Biochemist: The starting design is a 94-residue minibinder against the UPF0102 protein Haur_0145.

Target: MADDRKALGRWGEQYAAEYLQQLGYQLIASGWHCRWGEIDLIAYDQATLVIIEVRTRRGTAHGSAAESLTLKKRQRLARLLQAYLQALDAAQTPWLGDYRIDAIAITLSRGQPQLEHFQAISIE

Starting binder: MNKSYFLLESGNKTGIALRIDDVLVLFNIEKKGDTYKAEITILPDEDVLDEETLKLAEEIRKVFGVDENTGIVTMSDKIYNALIKFAKEIEKKQ

Here is the predicted structure of the unmutated complex.
């Protein structure tokens, strides 16, 4: 059932989680599921609730691809964030602070992993 | 030959990335009671798919008992700890 892309993704999510913890983020959850999909990572950046999309790829070239999240994917992430907030409301633990969506892109090359952290990605 | 290593530990999970020449080997390991479930993925470099690299990938698959690019094996505590010790020794050399 595991394929190469899923295994690479699982490893990359752990790498991203370690990176966020080193920055002082407080990890809350990984792999949070709802009917519209899965949120890779959920964390607090101080007083801000952050959901994080993690993408991991292999490559021999250093540097970011010109690839950005498509509008459709950004809209799905926004829906996932709202679903999470609604789940908190339903659990009687509403989040009243700021929130945002981040993306982390990880490229495994010959050297150290290359990580780009895109904070507060826009849906519009 | 450059070997790269990254050991990540969080809760019950351990991630290892080991590069042997042009083959990347990923370990996604989770503790399951008294043993460890290891997902092992052997990834030859898509930019250098020569005969030597493909033979190396096949040799690595045989060492870990993995028929495909990705396989799951169960590790005892002893084998897991030996793997971690080896990985940490490689990390010191980088």
């Amino acid at each position: 059932m595991a394929d190469d892309r899923k295994a690479l993704g699982r490893w990359g999510e752990q790498y991203a989680a370690e990176y966020l913890q080193q920055l002082g983020y407080q990890l809350i959850a990984s792999g949070w599921h709802c009917r519209w999909g899965e949120i890779d990572l959920i964390a607090y950046d101080q007083a801000t609730l952050v959901i994080i999309e993690v993408r991991t790829r292999r490559g021999t070239a250093h540097g970011s691809a010109a690839e950005s999240l498509t509008l459709k994917k950004r809209q799905r992430l926004a829906r996932l964030l709202q679903a999470y907030l609604q789940a908190l409301d339903a659990a009687q633990t509403p989040w009243l602070g700021d929130y945002r969506i981040d993306a982390i892109a990880i490229t495994l090359s010959r050297g150290q992993p290359q990580l780009e952290h895109f904070q507060a990605i826009s849906i519009e | 030959m450059n070997k790269s290593y990254f050991l990540l530990e969080s809760g019950n999970k351990t991630g290892i990335a080991l590069r042997i020449d042009d083959v990347l080997v990923l370990f996604n390991i989770e503790k399951k009671g008294d043993t460890y479930k290891a997902e092992i993925t052997i990834l030859p470099d898509e930019d250098v798919l020569d005969e030597e690299t493909l033979k190396l990938a096949e040799e690595i698959r045989k060492v870990f008992g993995v028929d495909e690019n990705t396989g799951i094996v169960t590790m005892s505590d002893k084998i897991y700890n030996a793997l971690i010790k080896f990985a940490k020794e490689i990390e010191k050399k980088q």

How does it sit?

Structural biologist: Every structure and outcome here is a computed prediction, untested by experiment. The binder lays four strands against the target. Its Phe6, Leu8, Ala17 and Asn28 gather around Trp11 on a target helix, while its Leu24 and Leu26 meet target Leu108 and Leu8, respectively. Salt bridges join binder Asp22 to target Arg110, and binder Glu39 to target Arg10. This design is our reference until a candidate beats it.

Biochemist: I'm tempted to drop the binder mutations Thr14Glu/Asp22Trp from the panel. Would I miss a better binder?

Structural biologist: No, drop them; predicted binding declines. Binder Thr14, on the second strand, only grazes target Gln14, but the loop mutation removes the charge that pairs with target Arg110. That may matter, though no reliable pose emerges and neither mutation is assessed alone.

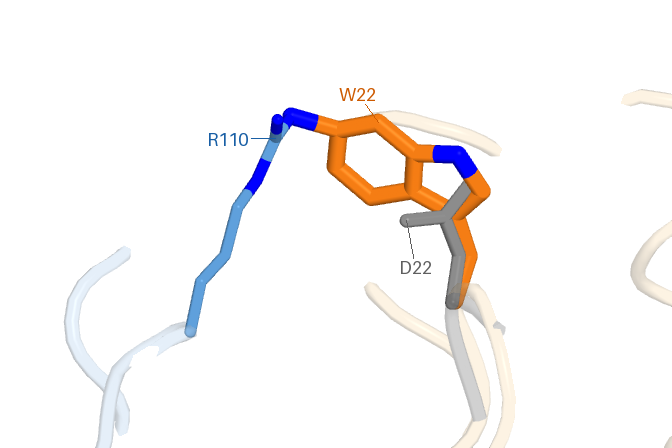
Asp22Trp beside target Arg110, with the old side chain gray, the new one orange and target residues blue. These views use one predicted model apiece and draw its polar contacts as dashes; the text goes by what most predictions agree on, which may be fewer bonds.

Biochemist: Would Gly15Lys/Leu43Tyr make the binder better?

Structural biologist: Probably not; it looks worse. In the reference, binder Gly15 on the second strand has a backbone hydrogen bond to target Gln14, and binder Leu43 on the fourth rests against target Asp4 and Arg58. Both mutations add bulk, but the candidate's placement is too uncertain to blame either.

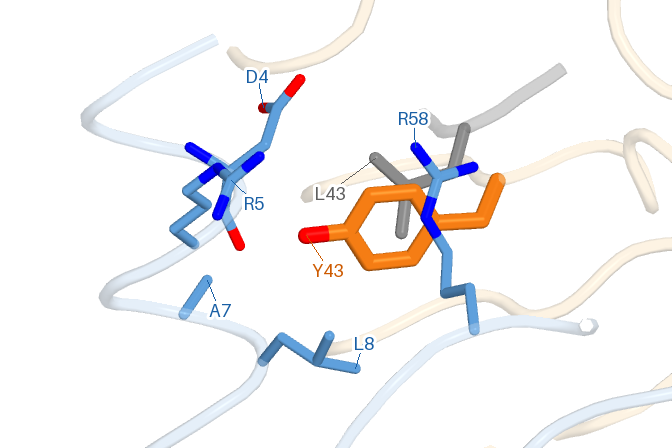
Leu43Tyr near target Asp4, Leu8 and Arg58.

Biochemist: How does Ser10Lys affect affinity?

Structural biologist: Predicted affinity decreases. Binder Ser10, on the first strand, only brushes target Gln14 and Gln21. Such light contacts don't explain the decline, and the lysine version has no dependable pose.

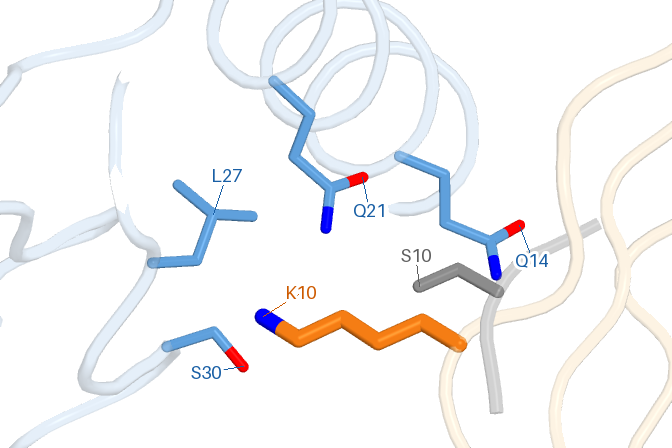
Ser10Lys with target Gln14 and Gln21.

Biochemist: Does Ser10Tyr/Asn28Tyr make this a better binder?

Structural biologist: No, a worse one, by prediction. Binder Asn28, on the third strand, hydrogen-bonds to the backbone of target Ala7 and Trp11. A bulky ring might not fit there, but the first-strand serine changes too, and the candidate cannot be placed with confidence.

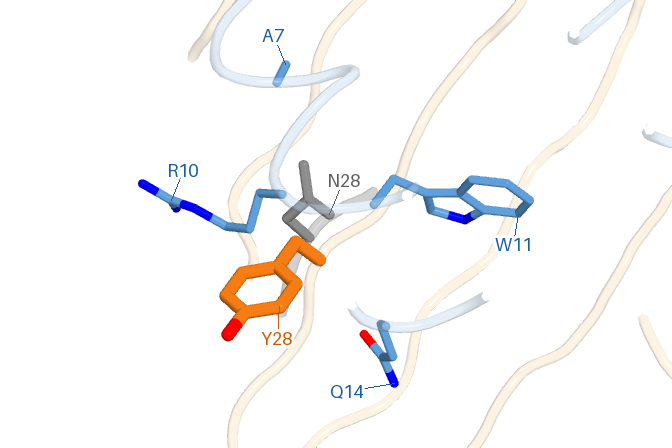
Asn28Tyr among target Ala7, Arg10, Trp11 and Gln14.

Biochemist: Would I lose anything by skipping Ala17Ser/Gly71Ser?

Structural biologist: No, skip it; binding is expected to weaken. Binder Ala17, on the second strand, lies against target Trp11, while binder Gly71, in a loop, has no lasting contact. A hydroxyl may suit that aromatic surface poorly, though paired mutations and an uncertain pose leave this a guess.

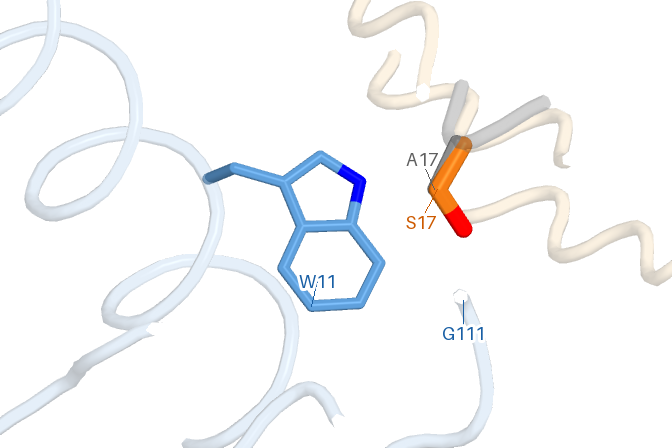
Ala17Ser beside target Trp11 and Gly111.

Biochemist: Would Leu24Met/Glu39Gln improve things?

Structural biologist: Probably not; the prediction is worse. Methionine replaces the third-strand leucine touching target Leu108, and glutamine removes the fourth-strand charge paired with target Arg10. Without a trustworthy pose or separate mutations, I can't say which matters.

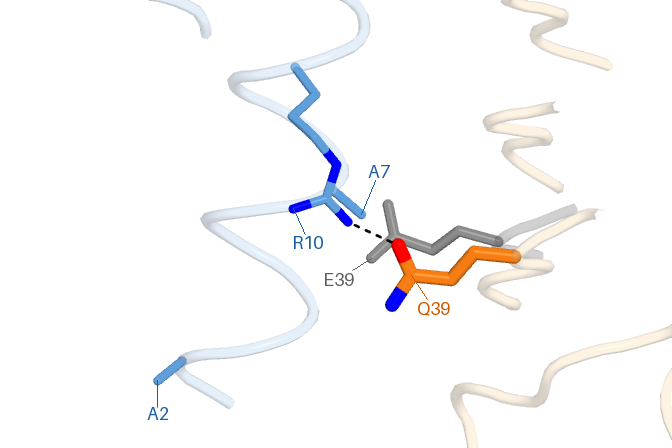
Glu39Gln near target Ala7 and Arg10.

Biochemist: Evaluate the effect of Val48Glu on affinity.

Structural biologist: There is no discernible effect on computed affinity. Either residue in this binder loop merely skims target Arg110, so the added charge yields no salt bridge. Elsewhere, binder Thr70 gains packing with target Ala2, and binder Glu46 loses packing with target Arg58. The reference stays.

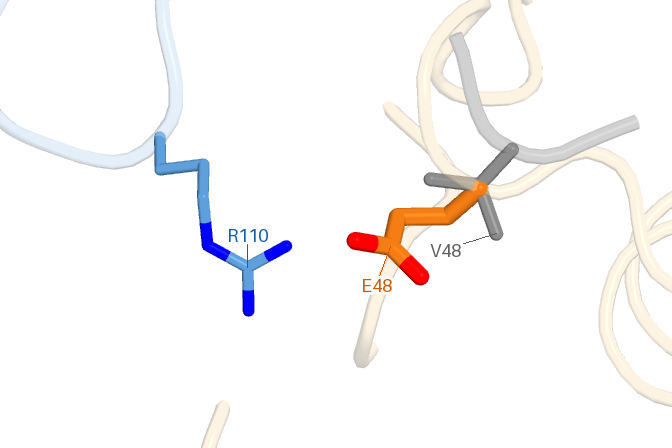
Val48Glu with target Arg110.

Biochemist: Does Leu8Ile give a better binder?

Structural biologist: No, it's predicted to be no different. On the first strand, both isomers lie against target Trp11, Gln14, Tyr15 and Glu18 and keep the backbone hydrogen bond to that glutamine. Leucine is retained.

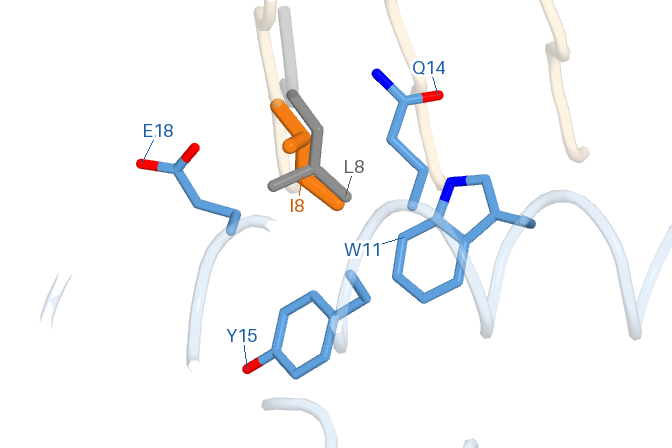
Leu8Ile among target Trp11, Gln14, Tyr15 and Glu18.

Biochemist: If I drop Gly15Leu, do I miss a better binder?

Structural biologist: Yes, keep it; predicted binding is far better. Glycine offers only a backbone hydrogen bond to target Gln14, whereas leucine reaches from the second strand to pack against target Trp11, Gln14 and Tyr15. It probably fills a gap beside the aromatic rings, burying nonpolar surface. Binder Leu8 gives up some packing, while hydrogen bonds form from binder Ser10 to target Glu18 and from binder Tyr5's backbone to target Gln112. This becomes the reference.

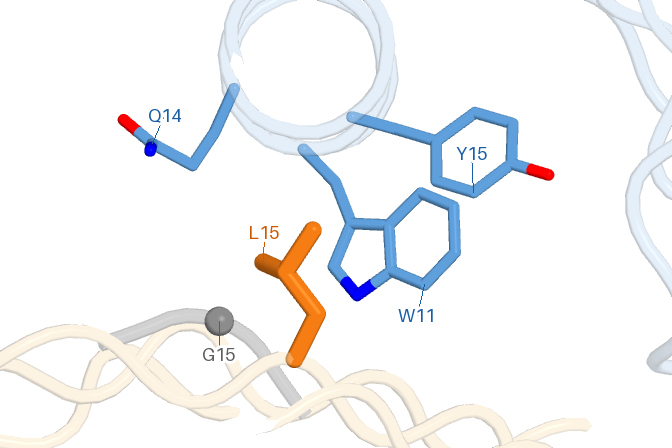
Gly15Leu with target Trp11, Gln14 and Tyr15.

Biochemist: Would adding Leu24Tyr/Leu26Trp help?

Structural biologist: Probably not; it looks worse. On the third strand, binder residue 24 leaves target Leu108 for Arg110 and Gly111. Binder residue 26 keeps target Leu8, Trp11 and Leu108 and adds Arg58. However, binder Ser4 and Ala17 lose contacts with the target's Arg110 loop, so the larger rings may disturb the fit.

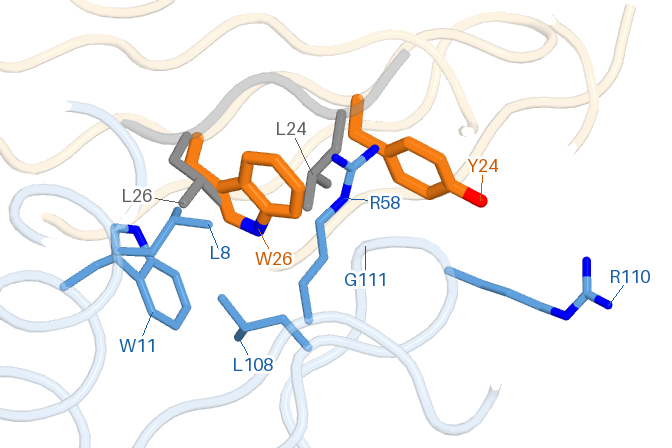
Leu24Tyr/Leu26Trp among target Leu8, Trp11, Arg58, Leu108 and Arg110.

Biochemist: What does Lys13Glu do to affinity?

Structural biologist: Modelled affinity falls. Binder Lys13, on the second strand, leans on target Gln14, which the shorter glutamate hardly reaches. Reversing the charge near target Glu18 might also hurt.

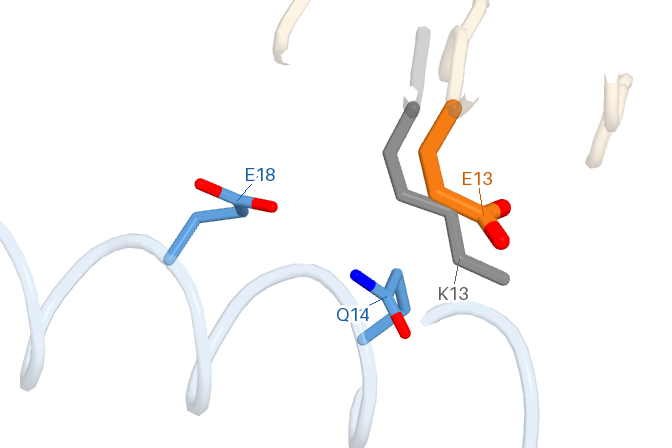
Lys13Glu near target Gln14 and Glu18.

Biochemist: Does Thr41Ala make it a better binder?

Structural biologist: Yes, it is predicted to. This fourth-strand position shifts its packing from target Ala7 to Asp4. Binder Leu43 gains contact with target Leu8, and Arg61 on the binder's helix forms a salt bridge with target Asp4 as binder Asn69 lets go of it. Perhaps the smaller side chain lets the target helix settle more comfortably. The reference now carries Gly15Leu/Thr41Ala.

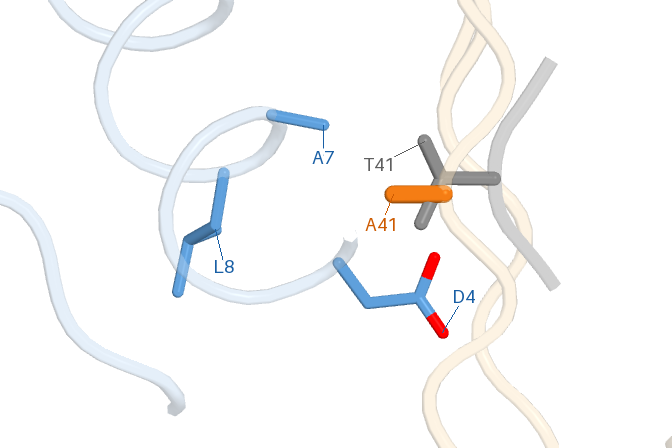
Thr41Ala beside target Asp4, Ala7 and Leu8.

Biochemist: I'm tempted to leave out Leu15Tyr/Asn28Leu. Would that be a loss?

Structural biologist: No, leave it out; predicted binding declines sharply. The tyrosine keeps target Trp11 and Gln14 but trades target Tyr15 for packing and a hydrogen bond with Glu18. Binder residue 28, only loosely engaged in this reference, now presses on target Gln14, while binder Lys13 loses its packing there. Crowding is plausible, but I can't separate the mutations.

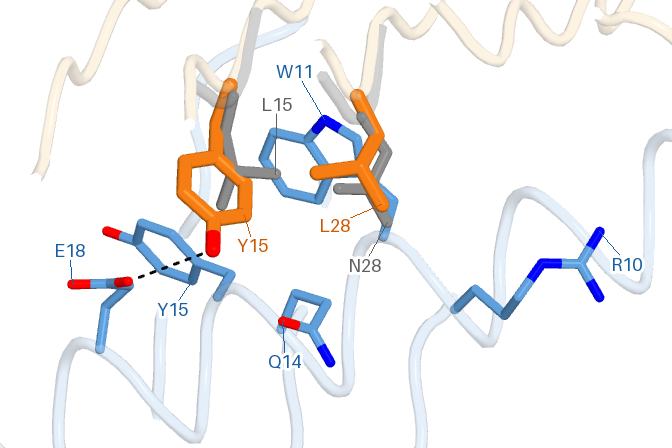
Leu15Tyr/Asn28Leu with target Trp11, Gln14, Tyr15 and Glu18.

Biochemist: Would Asn2Lys make the binder better?

Structural biologist: Probably not; it looks unchanged. Asn2, in the binder's opening loop, has no persistent target contact. Lysine brings a like charge near target Arg110 at no apparent cost, perhaps because the chain end is flexible. It isn't carried forward.

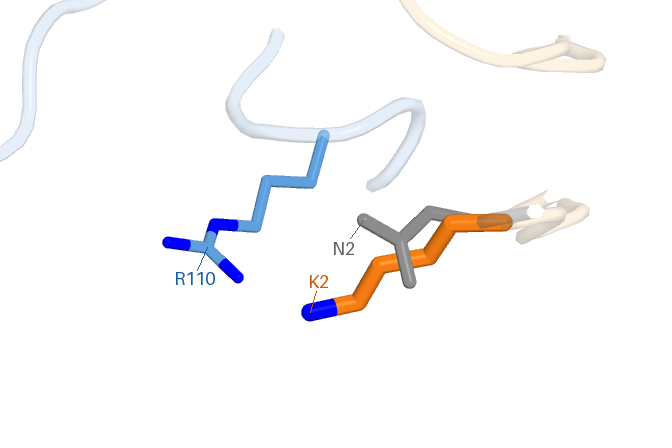
Asn2Lys near target Arg110.

Biochemist: Evaluate Tyr5Val/Arg19Gln for affinity.

Structural biologist: Predicted affinity increases. On the first strand, valine preserves the backbone hydrogen bond to target Gln112. On the second, glutamine still lies against target Arg110, removes the like charge and hydrogen-bonds to target Gly111's backbone. Binder Asp21 gains a backbone hydrogen bond to target Arg110, although binder Glu46 loses its salt bridge and packing with target Arg58. Relief of repulsion is a reasonable inference, but neither mutation is isolated. Both join the reference.

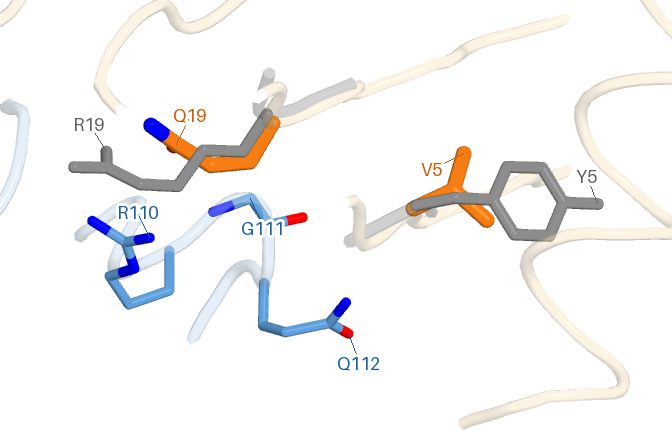
Tyr5Val/Arg19Gln beside target Arg110, Gly111 and Gln112.

Biochemist: Does Gln19Glu improve the binder?

Structural biologist: No, it's computed to be about the same. Glutamate stays against the target's Arg110 loop and adds a salt bridge to target Arg58. Elsewhere, binder Phe6 and Ile42 gain hydrogen bonds while binder Lys13 and Asp21 lose theirs. These exchanges may cancel, and glutamine stays.

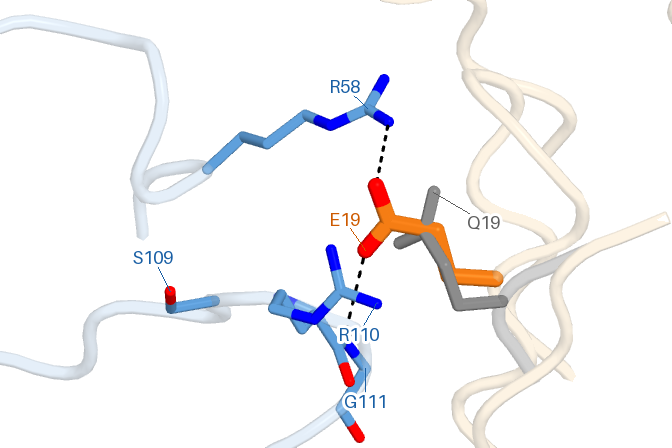
Gln19Glu with target Arg58, Ser109, Arg110 and Gly111.

Biochemist: Would dropping Glu39Val mean missing a better binder?

Structural biologist: No, it is expected to bind about the same. Valine on the fourth strand gives up both the packing with target Ala7 and the salt bridge to target Arg10, and binder Lys13 loses its hydrogen bond to target Gln14. The bridge apparently contributes little here, possibly because water competes for the charges. The reference stands.

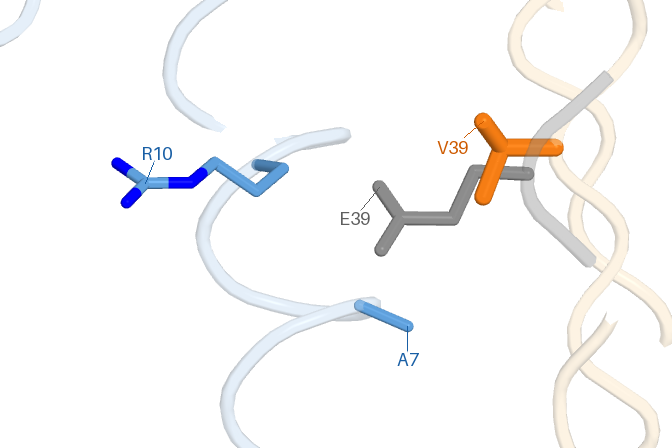
Glu39Val near target Ala7 and Arg10.

Biochemist: Which design is best overall?

Structural biologist: The one carrying Tyr5Val/Gly15Leu/Arg19Gln/Thr41Ala. It is predicted to bind far better than the start, with a confidently modelled interface.

Final binder: MNKSVFLLESGNKTLIALQIDDVLVLFNIEKKGDTYKAEIAILPDEDVLDEETLKLAEEIRKVFGVDENTGIVTMSDKIYNALIKFAKEIEKKQ

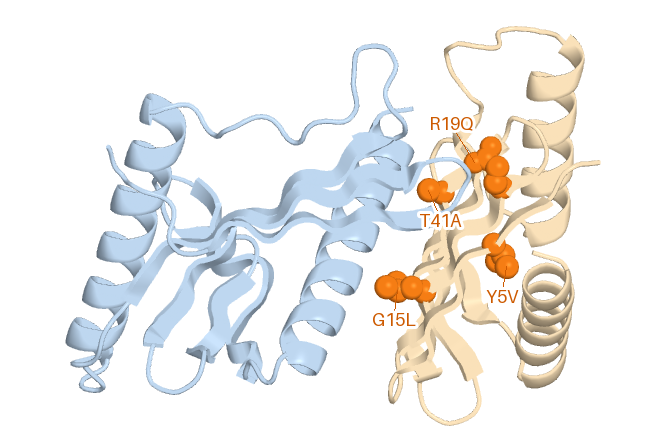
The whole final complex, with the target pale blue, the binder pale orange and side chains that differ from the start as orange spheres.

Biochemist: So what does this target want from a binder?

Structural biologist: The predictions favor nonpolar cover around target Trp11 and Tyr15, notably from leucine at binder position 15, alongside binder Phe6, Ala17, Leu26 and leucine or isoleucine at 8. They also favor keeping binder Lys13 against target Gln14, binder Leu24 against target Leu108, and a small alanine at binder position 41 facing target Asp4. Beside target Arg110, they favor retaining binder Asp22 and using glutamine or glutamate at 19, both assessed with valine at 5.

They argue against glutamate at binder position 13 and lysine at 10. Every candidate introducing a large aromatic also fares worse, though always with a second mutation present. Salt bridges alone are a poor guide, since gaining one at binder position 19 or losing one at 39 leaves predicted binding about the same.